Biochemist: A methionine lies exposed on a helix of our target, the serine/threonine protein phosphatase PrpC from Eubacteriales. A 93-residue minibinder is modelled against it.

Target: MKITHSLYTDVGSREVNEDCISYAGRGGAECFVLCDGLGGHGKGELASQFVAGSLCESFKSAPDSDSFFETALTAAQEGLIAEQKRIGAVFEMKTTAVVLVIEGSRWRWAFIGDSRLYHFRKCKPVFRTLDHSVPQMLALAGDIKEKQIRCHPDRNRLLRVMGVEWDSPRYECGSWQELREGDAFLLCSDGFWEPITEKEMSRLLKKASGAEDWLAVMSETVKSNGAGTDMDNNSAIAVVCKGG

Starting binder: RRRDDDEDEIFRDQLRILIMMFLMLLEMIDLFEDFDNEDFREIKKELKEAIKELRSFRKTFPKFSPEEVEDFFKKQLKKFRKLFKKFRKAFRR

This is the structural model for those sequences.
């Protein structure tokens, strides 16, 4: 099985890019991380870089992948809280996180916040993570339709992020799943998924030769759909699996 | 056999989503509440009880028929919507 990946980040119309994307390898396993930083005066950039760095370093040193998410996300959260206290930024340095691990022919995910993991199989969307956000809760309650999340006035109101103390872990993670030919994954910040629909993602995947091509045409679509607006930081990681 | 492994995984995913929904409503109340508001305190108590019930059912659901599991999901979703409506009403004060 051949796996290709591509990374994309753009500041958009902002002065600072508070998104952080990263990737680490360990003996036949790969870890992809995207964090969308939250906080004024550069604190979001510090948070996203801290958590992405912590997760990647934990992955490189992990003895195995089975307990990685639980161990690494706990360590990243504790480290981020300690860093907030060290620099006097309590309640300011916050970030989302979305993480994909691929090891051999299996994959697993974890996330917290409104950065998303999408899973496609044979170019059709089969799964996405559900945002830790007010509009996602409204959609689950039946007050709005799923398609209305993108335009909802409270779309930036997050219920869970890294950097807010918790009494029990607030991230979610899935079980190991089998990796198959025709699988594709997209990790993305809200600035990336808001301007492009799942239908557009699928259509472009059908035409793509691999992860690099798919992400190039999706990012072009995001820029085109966002043209003339106040575009947010927008970032994504594409992963495409082909038989090999 | 009573039920296959694929069906159990579907139910397990649905239970995870239900638990997440109740937990997130509790978190919404904490985000928007005054700590001494009695209405919010009552809603939080019912949410915590529902979460305990869901976690217990997650361990025992294979003992129940698919129809019984689906009936349980319908009751929990109805409870969630009722508590969400109560939260919205109390929030407007």
């Amino acid at each position: 099985m051949k796996i290709t990946h591509s990374l994309y980040t753009d500041v958009g119309s902002r002065e600072v890019n508070e998104d952080c994307i990263s990737y680490a390898g360990r003996g036949g396993a790969e870890c992809f991380v995207l964090c969308d930083g939250l906080g004024g005066h550069g604190k979001g950039e510090l948070a996203s870089q801290f958590v992405a760095g912590s997760l990647c370093e934990s992955f490189k040193s992990a003895p195995d992948s089975d307990s990685f998410f639980e161990t690494a996300l706990t360590a990243a959260q504790e480290g981020l809280i300690a860093e907030q206290k060290r620099i006097g930024a309590v309640f300011e340095m916050k970030t989302t996180a979305v993480v994909l691990v691929i090891e051999g022919s299996r994959w697993r995910w974890a996330f917290i916040g409104d950065s998303r993991l999408y899973h496609f199989r044979k170019c059709k969307p089969v799964f996405r993570t559900l945002d830790h956000s007010v509009p996602q809760m409204l959609a689950l309650a039946g007050d709005i339709k799923e398609k209305q999340i993108r335009c909802h006035p409270d779309r930036n109101r997050l219920l869970r992020v890294m950097g807010v103390e918790w009494d029990s872990p607030r991230y979610e993670c899935g079980s190991w799943q089998e990796l198959r030919e025709g699988d594709a994954f997209l990790l993305c910040s809200d600035g990336f998924w808001e301007p492009i629909t799942e239908k557009e993602m699928s259509r472009l995947l059908k035409k793509a030769s691999g992860a690099e091509d798919w992400l190039a045409v999706m990012s072009e679509t995001v820029k085109s759909n966002g043209a003339g607006t106040d575009m947010d930081n927008n970032s994504a990681i594409a992963v495409v699996c082909k038989g090999g | 056999r009573r039920r296959d492994d694929d069906e159990d995984e579907i139910f397990r995913d649905q239970l995870r989503i239900l638990i997440m929904m109740f937990l997130m409503l509790l978190e919404m109340i904490d985000l928007f509440e005054d700590f001494d508001n009695e209405d919010f305190r009552e809603i939080k108590k019912e949410l915590k009880e529902a979460i305990k019930e869901l976690r217990s059912f997650r361990k025992t659901f294979p003992k129940f028929s698919p129809e019984e599991v689906e009936d349980f999901f319908k009751k929990q979703l109805k409870k969630f919507r009722k508590l969400f409506k109560k939260f919205r009403k109390a929030f407007r004060r």

How does the binder sit?

Structural biologist: Its first and third helices cover the target's Met137 and nearby hydrophobic residues, bordered by the charged Asp143, Arg160, Arg170 and Glu172. All structures and changes in binding here are computed, not measured. Each variant mutates the binder and is compared with the working design, the best so far.

Biochemist: What does methionine 24 to leucine do?

Structural biologist: It is predicted to be neutral. Leucine keeps methionine's contacts with target His132, Met137 and Leu159 and also reaches Arg160, so either hydrophobic side chain seems to fit. Methionine stays.

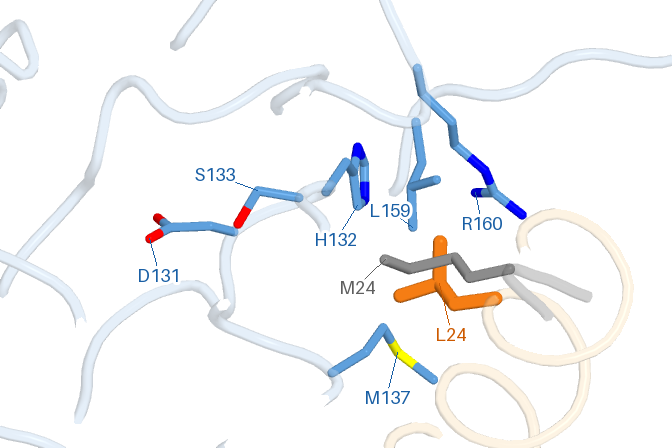
Methionine 24 to leucine near His132, Met137, Leu159 and Arg160, with the old side chain gray, the new orange and target residues blue. Dashes in these pictures mark polar contacts in a single prediction; a bond that most other predictions lack is treated as absent in the text.

Biochemist: And arginine 88 to glutamine?

Structural biologist: Computed binding is about the same. A hydrogen bond to target Asp143 replaces the salt bridge, apparently an even trade. We keep arginine.

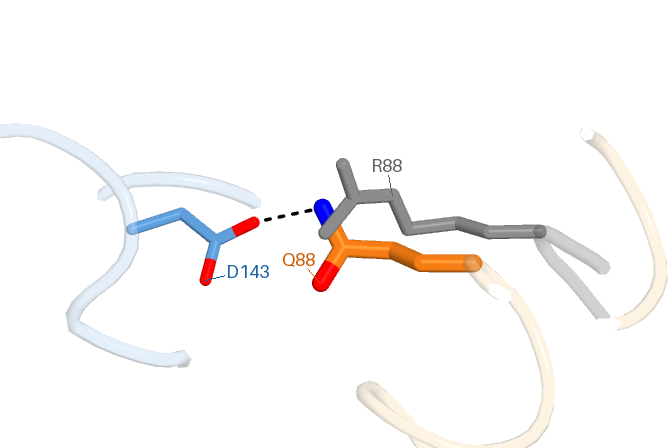
Arginine 88 to glutamine beside target Asp143.

Biochemist: Take isoleucine 17 to tyrosine, methionine 20 to arginine, phenylalanine 32 to tyrosine and arginine 88 to glutamate together.

Structural biologist: The modelled interface deteriorates sharply, and the binder cannot be placed reliably. The original residues met target Leu130, Glu172, Arg157 and Asp143, respectively. Glutamate might repel Asp143, but no single mutation can be blamed.

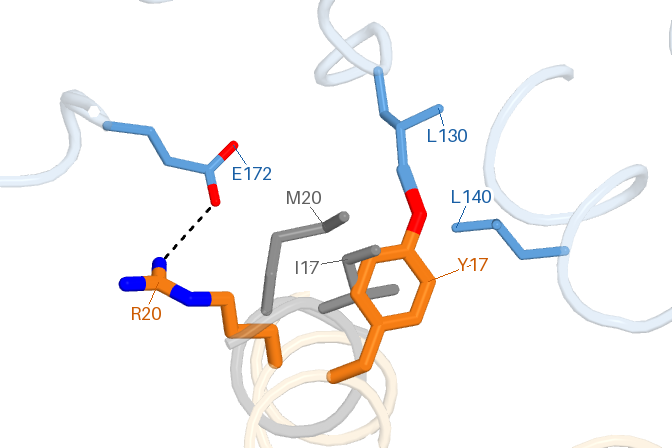
Methionine 20 to arginine and isoleucine 17 to tyrosine near target Leu130, Leu140 and Glu172.

Biochemist: What about glutamate 27 to alanine?

Structural biologist: That is expected to reduce affinity, and the pose becomes uncertain. Glutamate paired with target Arg160 and Arg170; alanine cannot, which probably explains the loss.

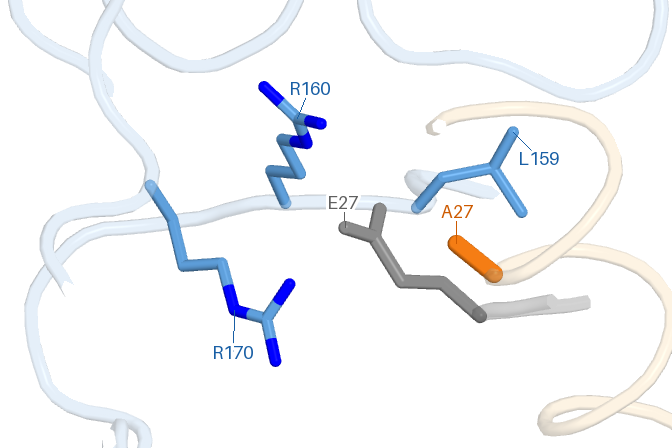
Glutamate 27 to alanine near target Leu159, Arg160 and Arg170.

Biochemist: Phenylalanine 84 to tyrosine?

Structural biologist: Computed binding goes up. The ring still rests on target Ala141, trades Leu138 for Met137, and gains a hydrogen bond to Asp143. A hydroxyl plausibly suits this boundary between hydrophobic and charged surface. This becomes the working design.

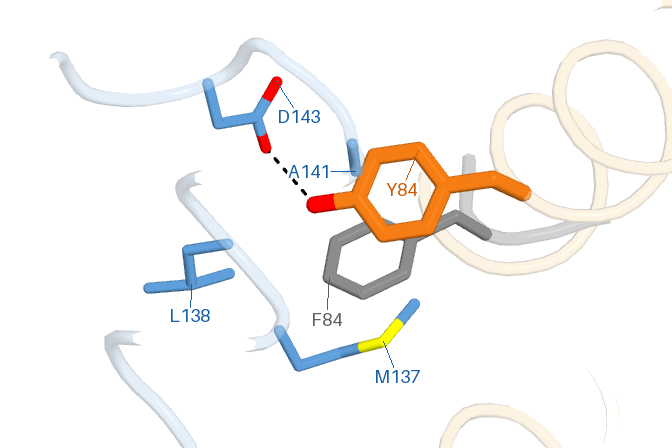
Phenylalanine 84 to tyrosine among target Met137, Leu138, Ala141 and Asp143.

Biochemist: How about arginine 16 to phenylalanine, isoleucine 17 to glutamine, methionine 24 to aspartate and tyrosine 84 to aspartate?

Structural biologist: This is a far poorer predicted binder, with no dependable pose. Arg16 had contacted target Trp109 and Glu172, while Ile17 only grazed Leu130. Both aspartates put charge where side chains covered target Met137, a likely cost, though the effects are inseparable.

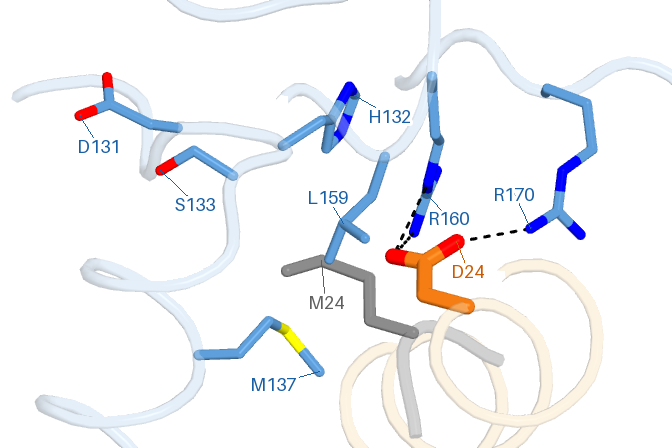
Methionine 24 to aspartate near target His132, Met137 and Leu159.

Biochemist: And phenylalanine 80 to aspartate alone?

Structural biologist: It is predicted to be strongly deleterious, leaving the binder's position unresolved. The ring lay against target Met137 and Ala141, a nonpolar surface that presumably accommodates a carboxylate poorly.

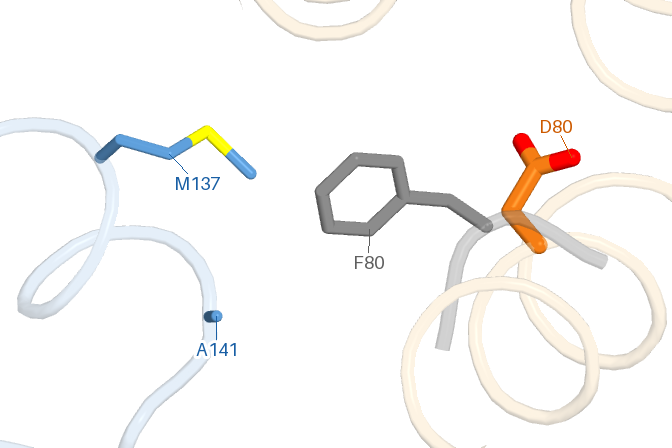
Phenylalanine 80 to aspartate, overlaid on the earlier design's pose, near target Met137 and Ala141.

Biochemist: What follows from glutamate 9 to leucine with glutamine 14 to valine?

Structural biologist: The modelled interface improves, and both are kept. The contacts don't explain why: position 9 exchanges a hydrogen bond to target Ser175 for a glancing touch, and position 14 has no lasting contact either way.

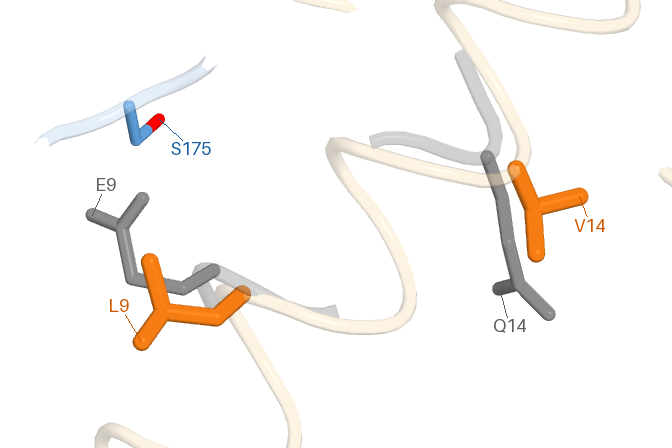
Glutamate 9 to leucine and glutamine 14 to valine, with target Ser175.

Biochemist: Consider glutamate 27 to aspartate, methionine 28 to glutamate, phenylalanine 32 to isoleucine and arginine 88 to serine.

Structural biologist: Computed binding goes down steeply. The shorter Asp27 holds target Arg170 but loses Arg160. Glu28 leaves target Met137 for Leu159 and a salt bridge with Arg157. Positions 32 and 88 lose their contacts, and binder Tyr84 its hydrogen bond. Together, these losses seem to outweigh the new bridge.

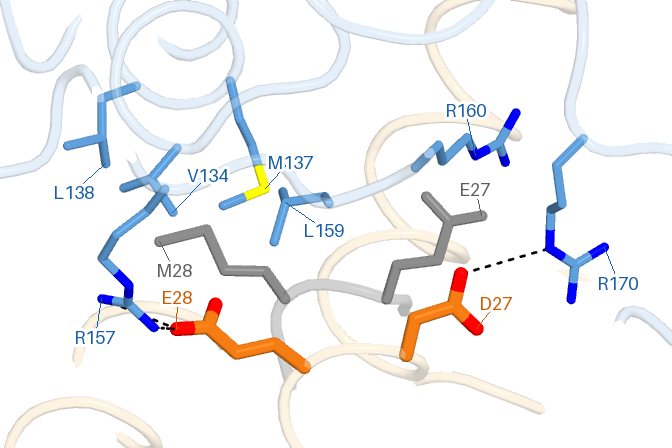
Glutamate 27 to aspartate and methionine 28 to glutamate near target Met137, Arg157, Arg160 and Arg170.

Biochemist: What if the mutation is methionine 28 to tyrosine?

Structural biologist: That is expected to enhance affinity. Methionine touched target Met137; tyrosine covers Val134 too, and the broader hydrophobic contact may be the reason, although neighbouring contacts also shift. It joins the working design.

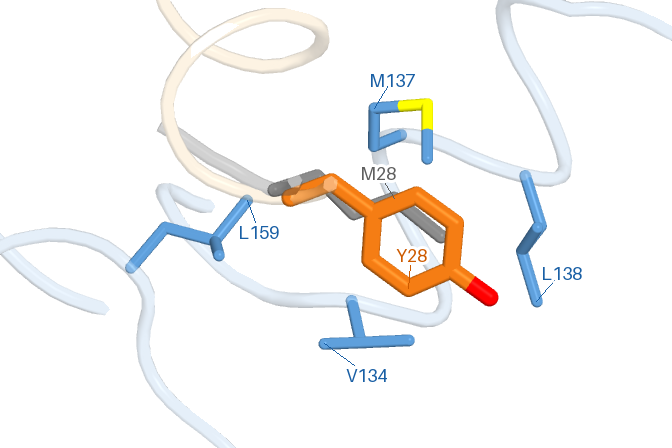
Methionine 28 to tyrosine near target Val134 and Met137.

Biochemist: Phenylalanine 80 to tyrosine?

Structural biologist: The modelled interface is no better or worse. Either ring sits against target Ala141, and the hydroxyl finds no partner there. The working design stands.

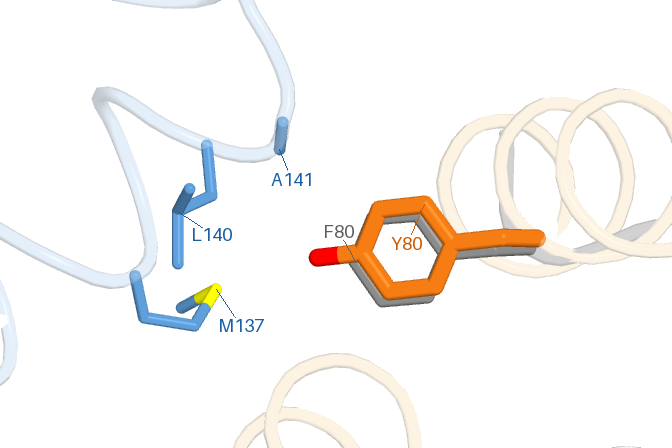
Phenylalanine 80 to tyrosine near target Met137, Leu140 and Ala141.

Biochemist: How does leucine 23 to glutamate fare?

Structural biologist: It is predicted to be beneficial. Leucine merely brushed target Arg160 and Arg170, whereas glutamate forms salt bridges with both. Alongside binder Glu27, it appears to complement that positive patch, and it carries forward.

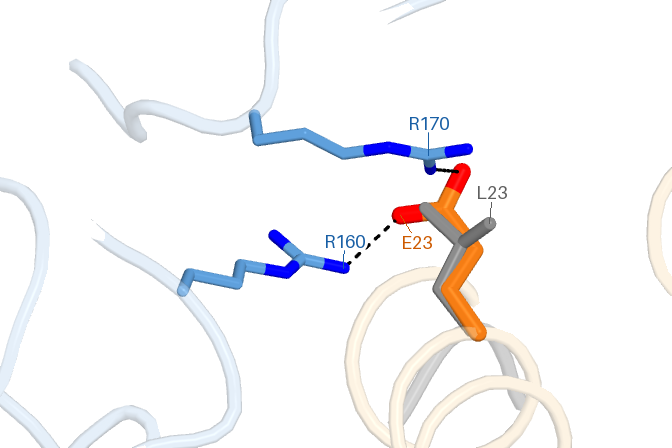
Leucine 23 to glutamate beside target Arg160 and Arg170.

Biochemist: And methionine 24 to leucine with glutamate 38 to proline?

Structural biologist: Computed binding hardly moves, so neither is adopted. Leucine again preserves the packing and adds target Arg160. Position 38, in the binder's second helix, makes no persistent target contact before or after.

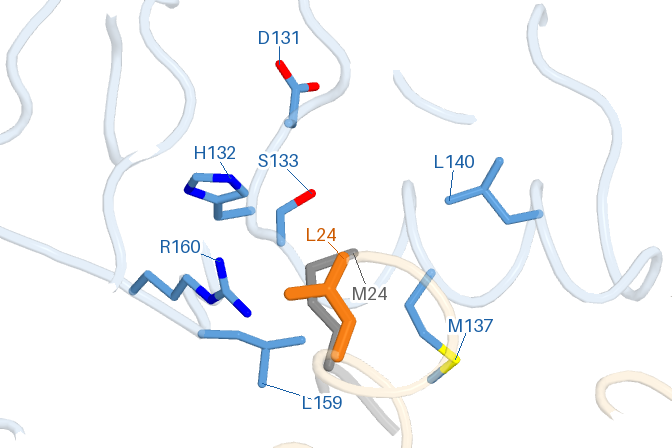
Methionine 24 to leucine among target His132, Met137, Leu159 and Arg160.

Biochemist: What about methionine 20 to lysine with tyrosine 84 to leucine?

Structural biologist: The variant is a poorer predicted binder. Lysine forms a salt bridge with target Glu172 but abandons Leu130 and Leu140. Leu84 retains only target Leu138, losing Met137, Ala141 and the hydrogen bond to Asp143. Either loss could be responsible.

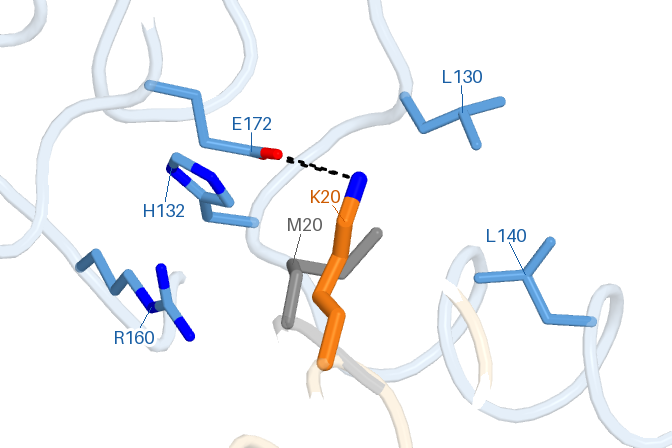
Methionine 20 to lysine near target Leu130, Leu140 and Glu172.

Biochemist: Suppose arginine 16, methionine 20, tyrosine 28 and leucine 31 all go to phenylalanine.

Structural biologist: That is expected to reduce affinity greatly. Phe20 spreads across more target surface, including His132 and Gln136, and Phe31 settles against Arg157. But Phe16 loses target Trp109 and the salt bridge to Glu172, Phe28 loses Leu159, and binder Glu23 now lies near the like-charged Glu172. Extra aromatic bulk apparently cannot compensate.

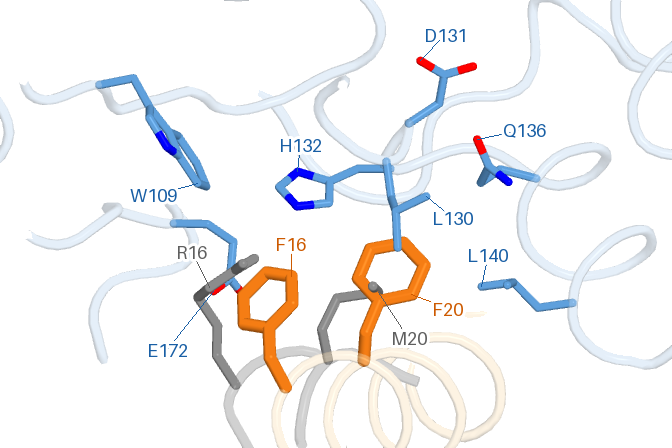
Methionine 20 and arginine 16 to phenylalanine near target Trp109, Leu130, His132, Gln136 and Glu172.

Biochemist: And arginine 12 to glutamate, methionine 20 to leucine, lysine 74 to glutamate and phenylalanine 80 to tyrosine?

Structural biologist: The modelled interface improves, and all four enter the working design. Glu12 just skims target Ser175, Leu20 keeps Leu130 and Glu172 but releases Leu140, and Tyr80 stays on Ala141. Position 74 remains without steady contact. Tyr80 alone was neutral earlier, and these contacts offer no clear explanation.

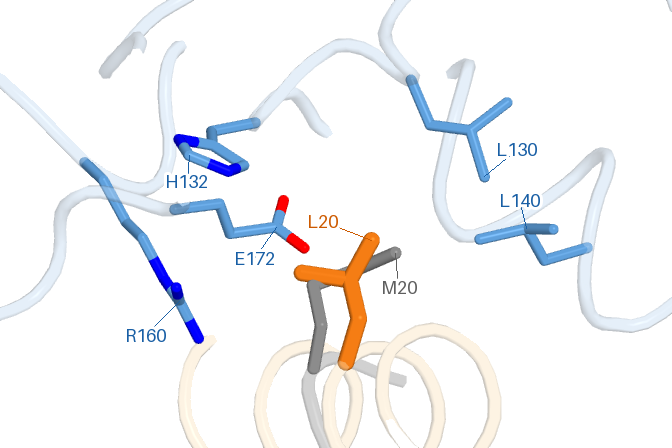
Methionine 20 to leucine near target Leu130, Leu140 and Glu172.

Biochemist: Aspartate 13 to glutamate?

Structural biologist: It is predicted to be neutral. Aspartate had no stable contact, and the longer glutamate only just reaches target Phe127. Aspartate stays.

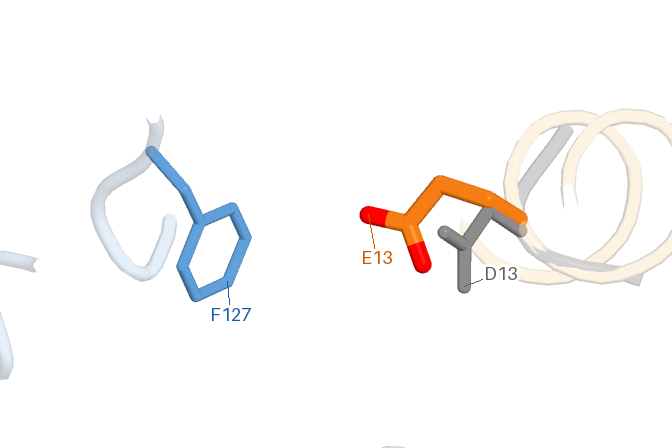
Aspartate 13 to glutamate near target Phe127.

Biochemist: Which design comes out best?

Structural biologist: The working design, which now carries Leu9, Glu12, Val14, Leu20, Glu23, Tyr28, Glu74, Tyr80 and Tyr84. It is a far better predicted binder than the start, with a confidently modelled interface.

Its sequence: RRRDDDEDLIFEDVLRILILMFEMLLEYIDLFEDFDNEDFREIKKELKEAIKELRSFRKTFPKFSPEEVEDFFEKQLKKYRKLYKKFRKAFRR

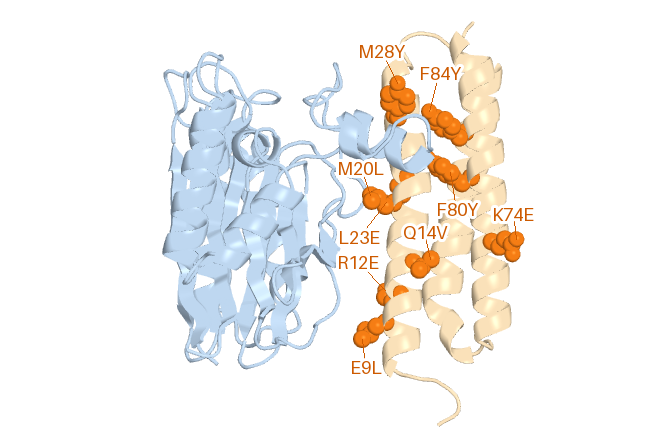
The final complex, with the target pale blue, the binder pale orange and side chains that differ from the start as orange spheres.

Biochemist: So what does this target want?

Structural biologist: The predictions favor a hydrophobic centre with matched charges around it. At the centre, binder position 24 takes methionine or leucine against target His132, Met137 and Leu159, while tyrosine at 28 covers Val134 and Met137. Nonpolar residues at 17, 20 and 21 cover target Leu130 and Leu140. Position 80 takes phenylalanine or tyrosine over target Ala141, and 84 favors tyrosine, which bonds to Asp143.

Around the edge, they favor glutamates at 23 and 27 facing the target's Arg160 and Arg170 patch. Arginine at 16 pairs with target Glu172, and arginine or glutamine at 88 with Asp143.

They argue against aspartate at 80 and alanine at 27. Less certainly, because those mutations came in groups, avoid charges at 20, 24, 28 and 84, and loading the first helix with phenylalanines.